Client: A glutamate near the target's C-terminus stands out, with the antibody hydrogen bonding to both its side chain and its backbone. The target is the phosphocarrier protein HPr from Eubacteriales: MKQLAVRVQSETGLHARPASQFVTEASRYSSEIKVQKNEKLVNGKSIMGILGLCVNTGDEIIIIAEGEDEAQAIEGINLLFEGGL

The starting antibody Fv, with heavy (HC) and light (LC) chains each numbered sequentially, is: VH: EVQLVESGGVVVQPGGSLRLSCAASGFTFSDYFMSWVRQAPGKGLEWVSLITRTGSIIYYADSVKGRFTISRDNSKNSLYLQMSSLRAEDTALYYCASSPPGPDYGHLRGMTVWGKGTTVTVSS VL: DIQMTQSPSSLSASVGDRVTITCQASQVIKDDLNWYQQKPGKAPKLLIYDATSLHTGVPSRFSGSGSGTDFTFTISSLQPEDIATYYCQQTRSRTSTFGPGTKVDIK

Predicted structure:
Amino acid sequence: MKQLAVRVQSETGLHARPASQFVTEASRYSSEIKVQKNEKLVNGKSIMGILGLCVNTGDEIIIIAEGEDEAQAIEGINLLFEGGL
Amino acid sequence: EVQLVESGGVVVQPGGSLRLSCAASGFTFSDYFMSWVRQAPGKGLEWVSLITRTGSIIYYADSVKGRFTISRDNSKNSLYLQMSSLRAEDTALYYCASSPPGPDYGHLRGMTVWGKGTTVTVSS
Amino acid sequence: DIQMTQSPSSLSASVGDRVTITCQASQVIKDDLNWYQQKPGKAPKLLIYDATSLHTGVPSRFSGSGSGTDFTFTISSLQPEDIATYYCQQTRSRTSTFGPGTKVDIK
């Protein structure tokens, strides 16, 4: 299991296009991907889950990956946030 | 005015080492992903390496992995490529290029600013 | 690695002709496909990103379409200044790759 803590920089948080971009990236991996905000934990490959998490600009979230490609999943998602998501 | 200027390309022996530099100006260098792309004489483009804004993530093409090291110094607005164990097939014009920040551009790694390139010739 | 192919390898057309270039990826890359123009002796220039989006300042005669594995680049009315080699690039995988290029000449 691998984890990544990020602070969201996107001007729209994880809503609309940023949410779609996140789910698309997470779906590239066979690993289970979960996203945590505070006490709420959702499936990172579910657009409805991500939207329901209500992540806004400046919020801190934890990405949790577990599976055979968990290291690659964390790396790809980190690239997405390093680009300003 | 946005500019990228490469330097350091010379003729070098096989097995040798060489460091390329790329000086950036006219934009906030530390906000951009940077890439090296090469073009062998008469051939197409080959992506070589990418480094993210802080250098926390670095990717290499398989053809150069283990031999080339990309780095950046954001305080000097400079990108570097340290090449070692050079081979004849590394002979090329080496470009540096920048990709805009943000998920609409950064995820795509579209290279919007290119230098003129610096020529590396690996010859015995 | 994701391999990219382009067709044709070269073409000649008259000024005003519609020119079409295709690019194919060895696996699904969704919309993560860019098009570049490289004029003789010059650095490449980004024309299209995300398969269909025109980069700032690029003339509207250039367009892109497609998604998944099959992509098309079109010049609606070829101009003399469009003599160049055109490259597609996938940005889906960690190791980005270019297509082999399509050389466009005026006959």

Consultant: Every structure and binding verdict here is predicted, not measured. That glutamate is Glu82, held by HC Arg53 and Ser56. HC Phe33, Ile57 and Tyr59 surround the target's Leu79, while HC Pro103 and Asp104 reach its Gln21. Each variant is compared with the template, the best design so far.

Client: What happens with HC P103F and LC R92Y?

Consultant: The pair is superior by the score and becomes the template. Position 103 loses its backbone hydrogen bond to Gln21, with no steady replacement. LC Tyr92 rests against the target's Gln72, whereas the arginine sat near the like-charged Arg28. The pose shifts, and LC Lys30 and Asp31 form salt bridges with Asp69 and Arg28. Less repulsion may help, but neither change is isolated.

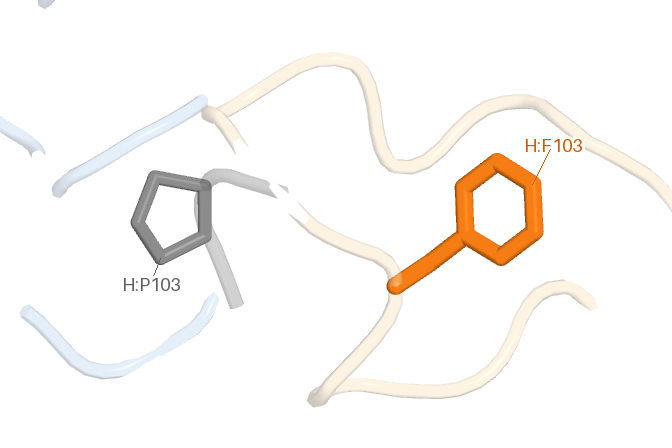
HC P103F, with the old binder overlaid on the new pose, shows the old side chain in gray and the new in orange; target residues, blue in close-ups, are too distant to appear. Here and below, any dashes link polar atoms that lie close in one sampled model; the text goes by what most predictions agree on, which may be fewer bonds.

Client: And HC Y105W?

Consultant: It is expected to reduce affinity, so the template stays. The tyrosine has no steady contact, while tryptophan lies against the target's Glu25, Arg28, Gly76 and Leu79. However, HC Tyr59 loses a hydrogen bond to Glu75 and HC His107 leaves Arg28. The larger ring may disturb its neighbors.

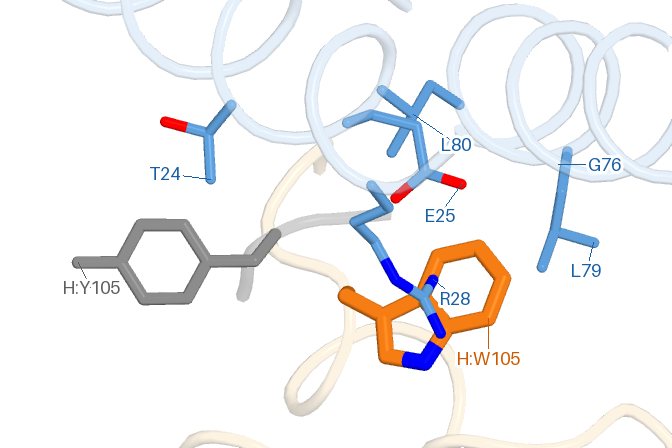
HC Y105W is shown with the target's Glu25, Arg28, Gly76 and Leu79.

Client: What about HC L108F with LC Y92Q?

Consultant: By the model, this variant is less likely to bind, and it is dropped. HC Leu108 grazes the target's Leu79, Leu80 and Gly83, and LC Tyr92 meets Gln72. The variant has no reliable pose, so crowding by phenylalanine is only a guess.

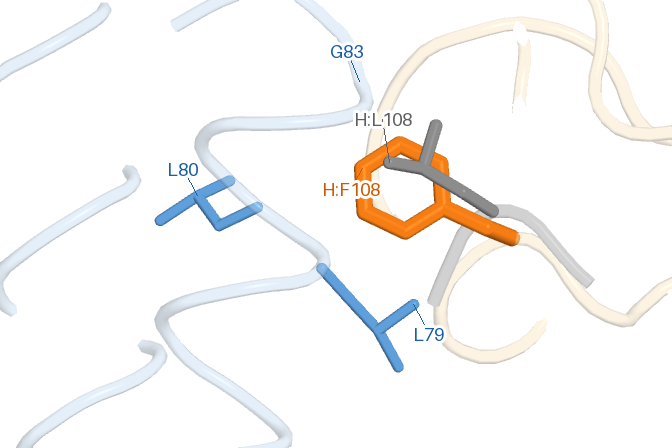
HC L108F appears beside the target's Leu79, Leu80 and Gly83.

Client: How does HC S56K fare?

Consultant: It is expected to enhance affinity and is kept. Serine's hydrogen bond to Glu82 gives way to lysine lying along that residue. A positive charge plausibly suits the acidic neighbor, although no salt bridge appears.

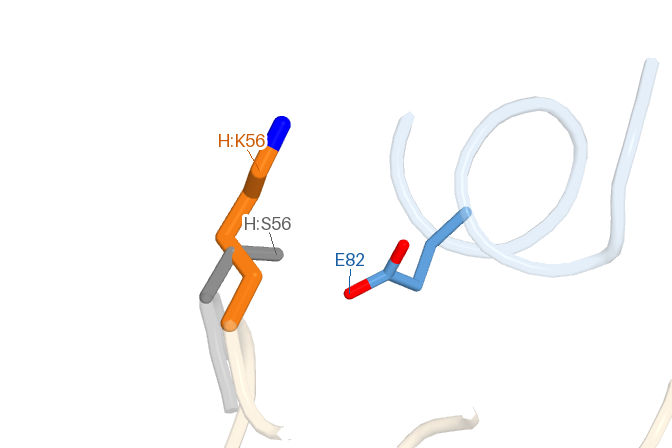
HC S56K is drawn with the target's Glu82.

Client: Does HC G110A matter?

Consultant: It is superior by the score and joins the template. Neither residue steadily touches the target. Elsewhere, HC Tyr105 settles against Gly76 and Leu79, HC Phe103 trades Leu80 for Pro18, and HC His107 leaves Arg28. Alanine, being less flexible, may steady the CDR-H3 loop.

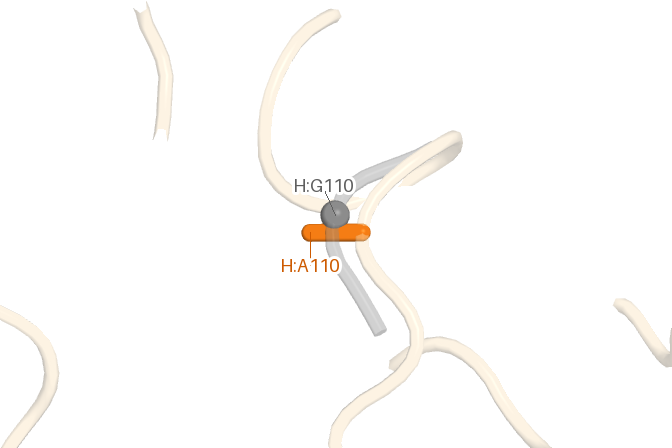
HC G110A is shown with no target residue near enough to draw.

Client: What of HC T52R with F103Q?

Consultant: The model makes this far less likely to bind, and the template stands. Thr52 hydrogen bonds to Glu82, and Phe103 now covers the target's Pro18, Gln21, Gly84 and Leu85. No dependable pose emerges. Arginine may be too long, or glutamine too polar for that largely nonpolar patch.

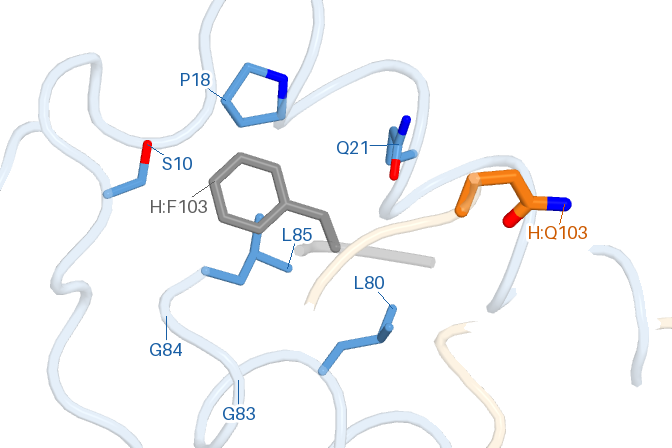
HC F103Q is overlaid on the template's pose near the target's Pro18, Gln21, Gly84 and Leu85.

Client: And HC F33Y with F103Y?

Consultant: Inferior by the score, so neither is kept. Phe33 lies against the target's Leu79, Glu82 and Gly83; tyrosine adds hydrogen bonds to the backbone of Leu79 and Gly83. Tyr103 retains its patch and reaches Ser10. HC Lys56 gains a salt bridge to Glu82, but HC Thr54 loses its backbone bond there, which may outweigh the gains.

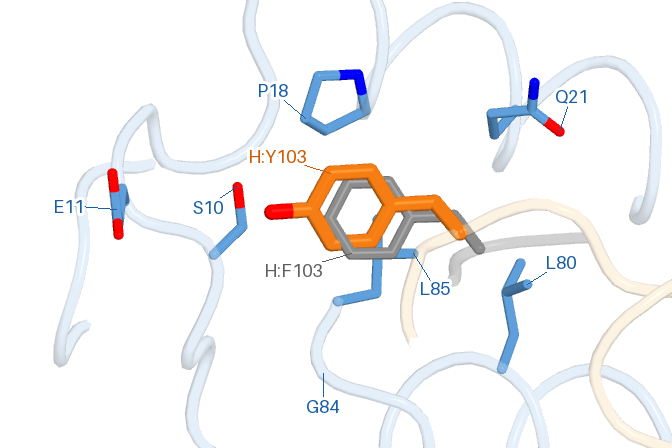
HC F103Y appears with the target's Ser10, Pro18, Gln21 and Leu85.

Client: How about HC F33H with T52R?

Consultant: A large loss of affinity is expected, and the pair is discarded. Both original residues touch Glu82, and the model cannot place the variant with confidence. Histidine may cover Leu79 poorly, or arginine may crowd Glu82 despite its complementary charge.

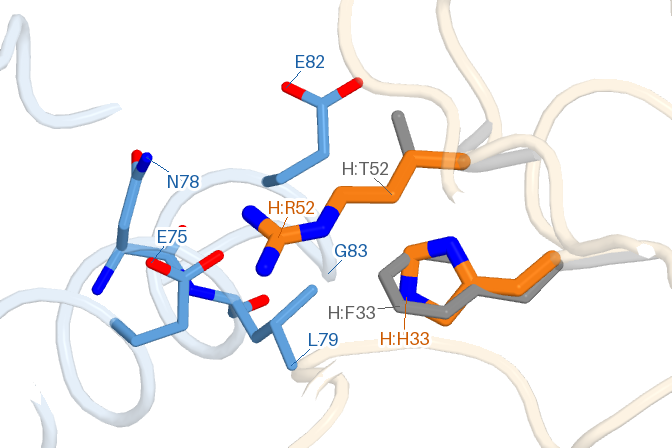
HC T52R and F33H are overlaid on the template's pose near the target's Leu79, Glu82 and Gly83.

Client: What do HC G102V and LC Y92P do?

Consultant: They leave the design less likely to bind, by the model, and are set aside. Where glycine only brushes the target's Gly83, valine presses against it and forms a backbone hydrogen bond. LC Pro92 gives up Gln72. HC Thr54 loses its backbone bond to Glu82 and HC Phe103 leaves Pro18, suggesting a local gain at a wider cost.

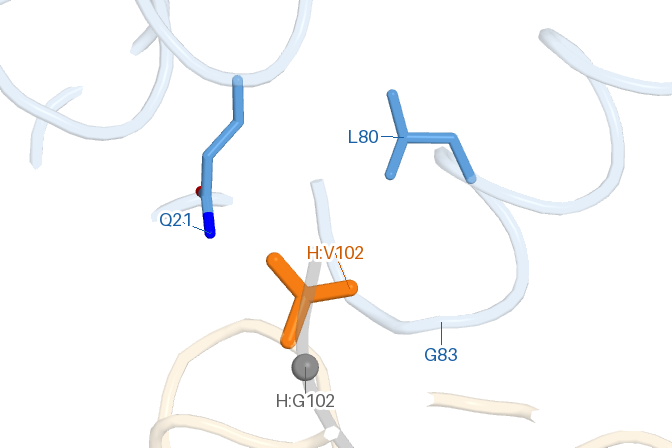
HC G102V is shown with the target's Gln21, Leu80 and Gly83.

Client: And HC T52K with Y59W?

Consultant: That pair is far inferior by the score, leaving the template unchanged. Thr52 bonds to Glu82, while Tyr59 bonds to Glu75 and leans on Leu79. The variant's pose is uncertain, but both replacements are bulkier, and tryptophan lacks tyrosine's hydroxyl.

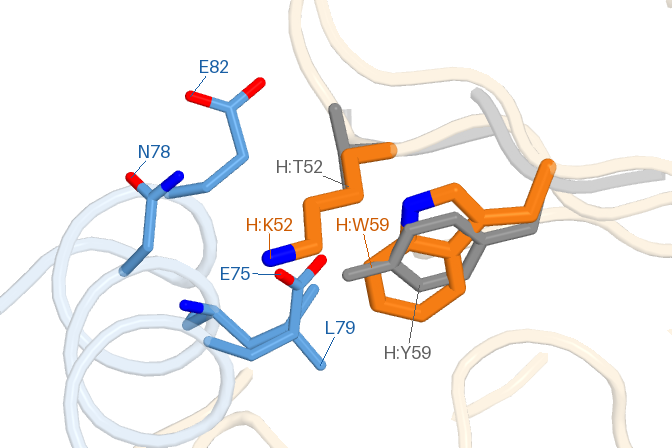
HC T52K and Y59W are overlaid on the template's pose near the target's Glu75, Leu79 and Glu82.

Client: What about HC T52I with F103L?

Consultant: These are expected to reduce affinity sharply and are not kept. Ile52 touches Glu82 but cannot hydrogen bond through its side chain, and Leu103 loses the target's Gly84. HC Thr54 loses its bonds to Glu82, although HC Lys56 gains a salt bridge. Isoleucine may keep the loop from closing around the carboxylate.

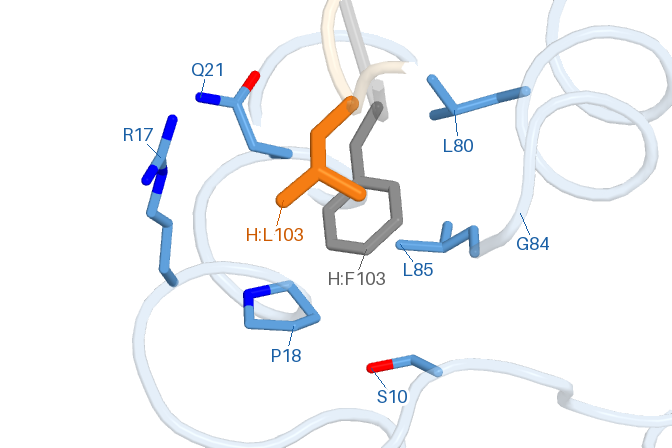
HC F103L is drawn with the target's Pro18, Gln21, Gly84 and Leu85.

Client: How do HC F33V and L108H compare?

Consultant: Binding is much less likely, by the model, so the template holds. Phe33 and Leu108 together cover the target's Leu79, Leu80 and Gly83. No trustworthy pose results; shrinking one and making the other polar probably weakens this hydrophobic contact.

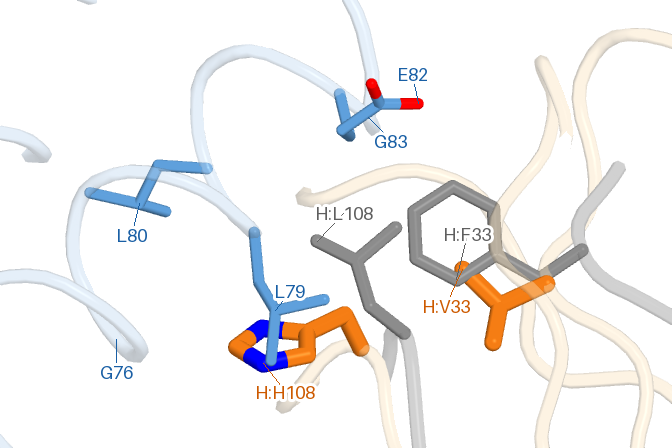
HC L108H and F33V are overlaid on the template's pose near the target's Leu79, Leu80 and Gly83.

Client: And HC H107Q with LC D31T?

Consultant: The score rates this variant superior, and it becomes the template. Position 107 has no steady contact before or after, and LC position 31 loses a faint one with Arg28. HC Phe103 gains the target's Ser10, but the contacts do not really explain the result.

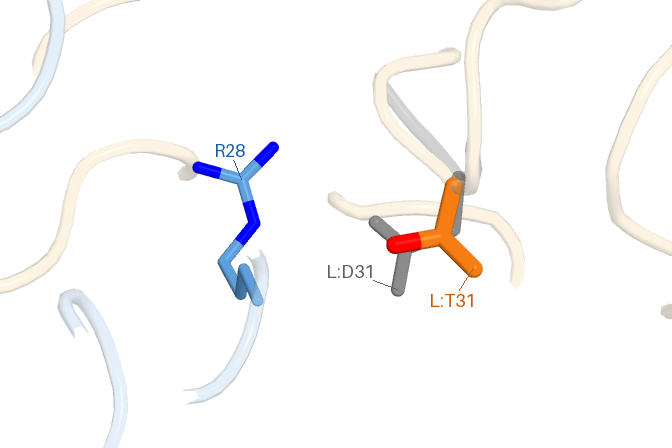
LC D31T is shown with the target's Arg28.

Client: What happens with HC T52G and LC Y92S?

Consultant: They are expected to enhance affinity and are carried forward. Gly52 gives up threonine's hydrogen bond to Glu82, and LC Ser92 leaves Gln72. In return, the backbones of HC Arg53, Gly55 and Lys56 now bond to Glu82. Removing a side chain seems to let CDR-H2 cradle the carboxylate, though the two changes are not separated.

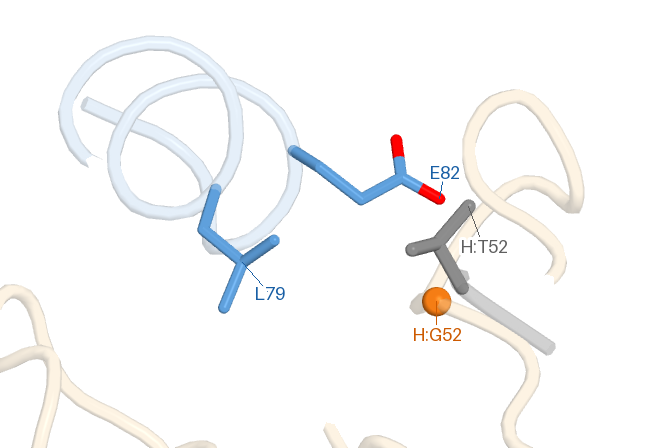
HC T52G appears with the target's Leu79 and Glu82.

Client: What about HC R53D?

Consultant: It is far inferior by the score and is dropped. Arg53 bonds to Glu82 through its backbone and also bonds to the backbone of the target's Gly83. The variant has no reliable pose. Aspartate is shorter and probably repels Glu82.

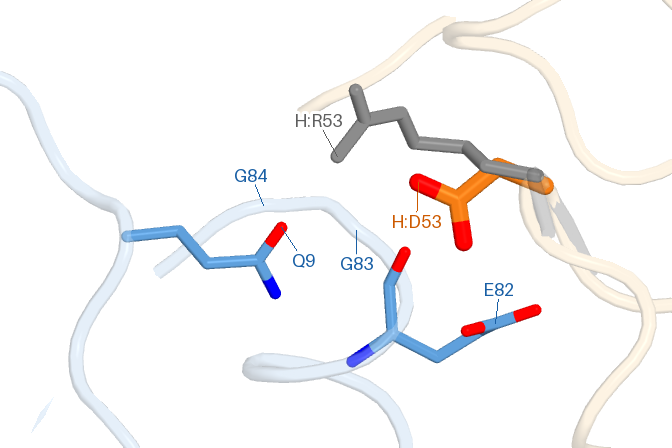
HC R53D is overlaid on the template's pose near the target's Gln9, Glu82 and Gly83.

Client: And HC G52Q with G102Y?

Consultant: The model finds binding far less likely, so both glycines stay. They skim the target's Glu82 and Gly83, respectively, and the variant cannot be placed confidently. One or both positions probably lack room for a large side chain.

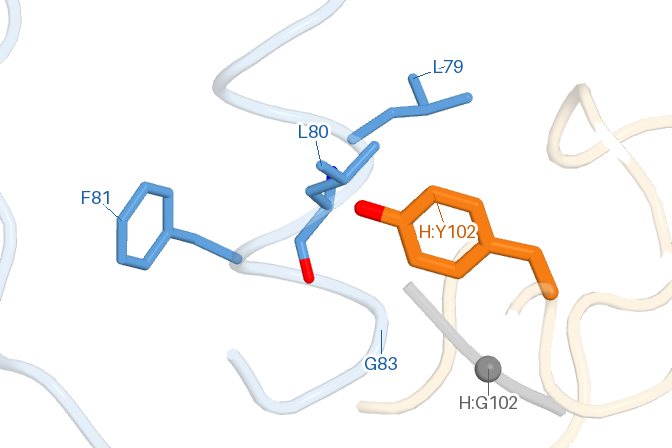
HC G102Y is overlaid on the template's pose near the target's Leu79, Leu80 and Gly83.

Client: How do HC K56S and F103P fare?

Consultant: Restoring these starting residues is expected to reduce affinity greatly, and the template stays. Lys56 bonds to Glu82 through its backbone, while Phe103 spans the target's Pro18, Gln21 and Gly83 to Leu85. No convincing pose remains, perhaps because both the charge and the broad ring are gone.

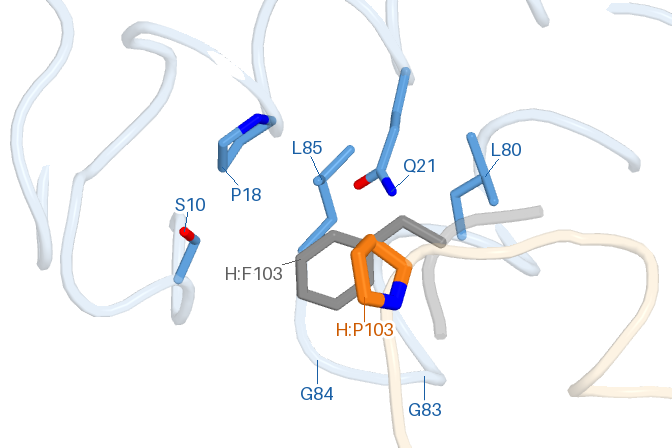
HC F103P is overlaid on the template's pose near the target's Pro18, Gln21, Gly84 and Leu85.

Client: Which design is best overall?

Consultant: The one carrying HC T52G, S56K, P103F, H107Q and G110A with LC D31T and R92S. It is far superior to the start by the score, with a confidently predicted interface: VH: EVQLVESGGVVVQPGGSLRLSCAASGFTFSDYFMSWVRQAPGKGLEWVSLIGRTGKIIYYADSVKGRFTISRDNSKNSLYLQMSSLRAEDTALYYCASSPPGFDYGQLRAMTVWGKGTTVTVSS VL: DIQMTQSPSSLSASVGDRVTITCQASQVIKTDLNWYQQKPGKAPKLLIYDATSLHTGVPSRFSGSGSGTDFTFTISSLQPEDIATYYCQQTSSRTSTFGPGTKVDIK

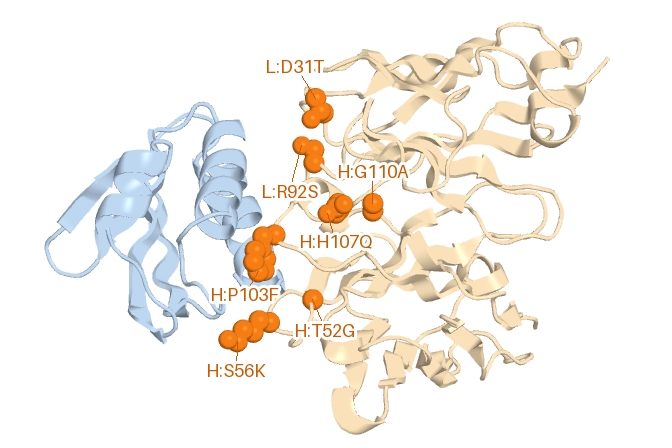
The whole complex shows the target in pale blue, the binder in pale orange and the side chains that differ from the start as orange spheres.

Client: So what does this target want?

Consultant: The predictions favor wrapping Glu82 in backbone hydrogen bonds from HC 53 to 56, with glycine at 52, arginine at 53 and lysine at 56. They favor hydrophobic cover around the target's Leu79 from HC Phe33, Ile57, Tyr59, Tyr105 and Leu108, and phenylalanine at HC 103 against Pro18 and the C-terminus. At the rim, LC Asp32 pairs with the target's Arg28 and LC Arg94 with Glu75.

They disfavor aspartate at HC 53 and tryptophan at 105. On the evidence of paired changes only, they also disfavor bulk at HC 52 or 102 and smaller or more polar residues at HC 33, 103 or 108. Added contacts seem a poor trade when they loosen the hold on Glu82.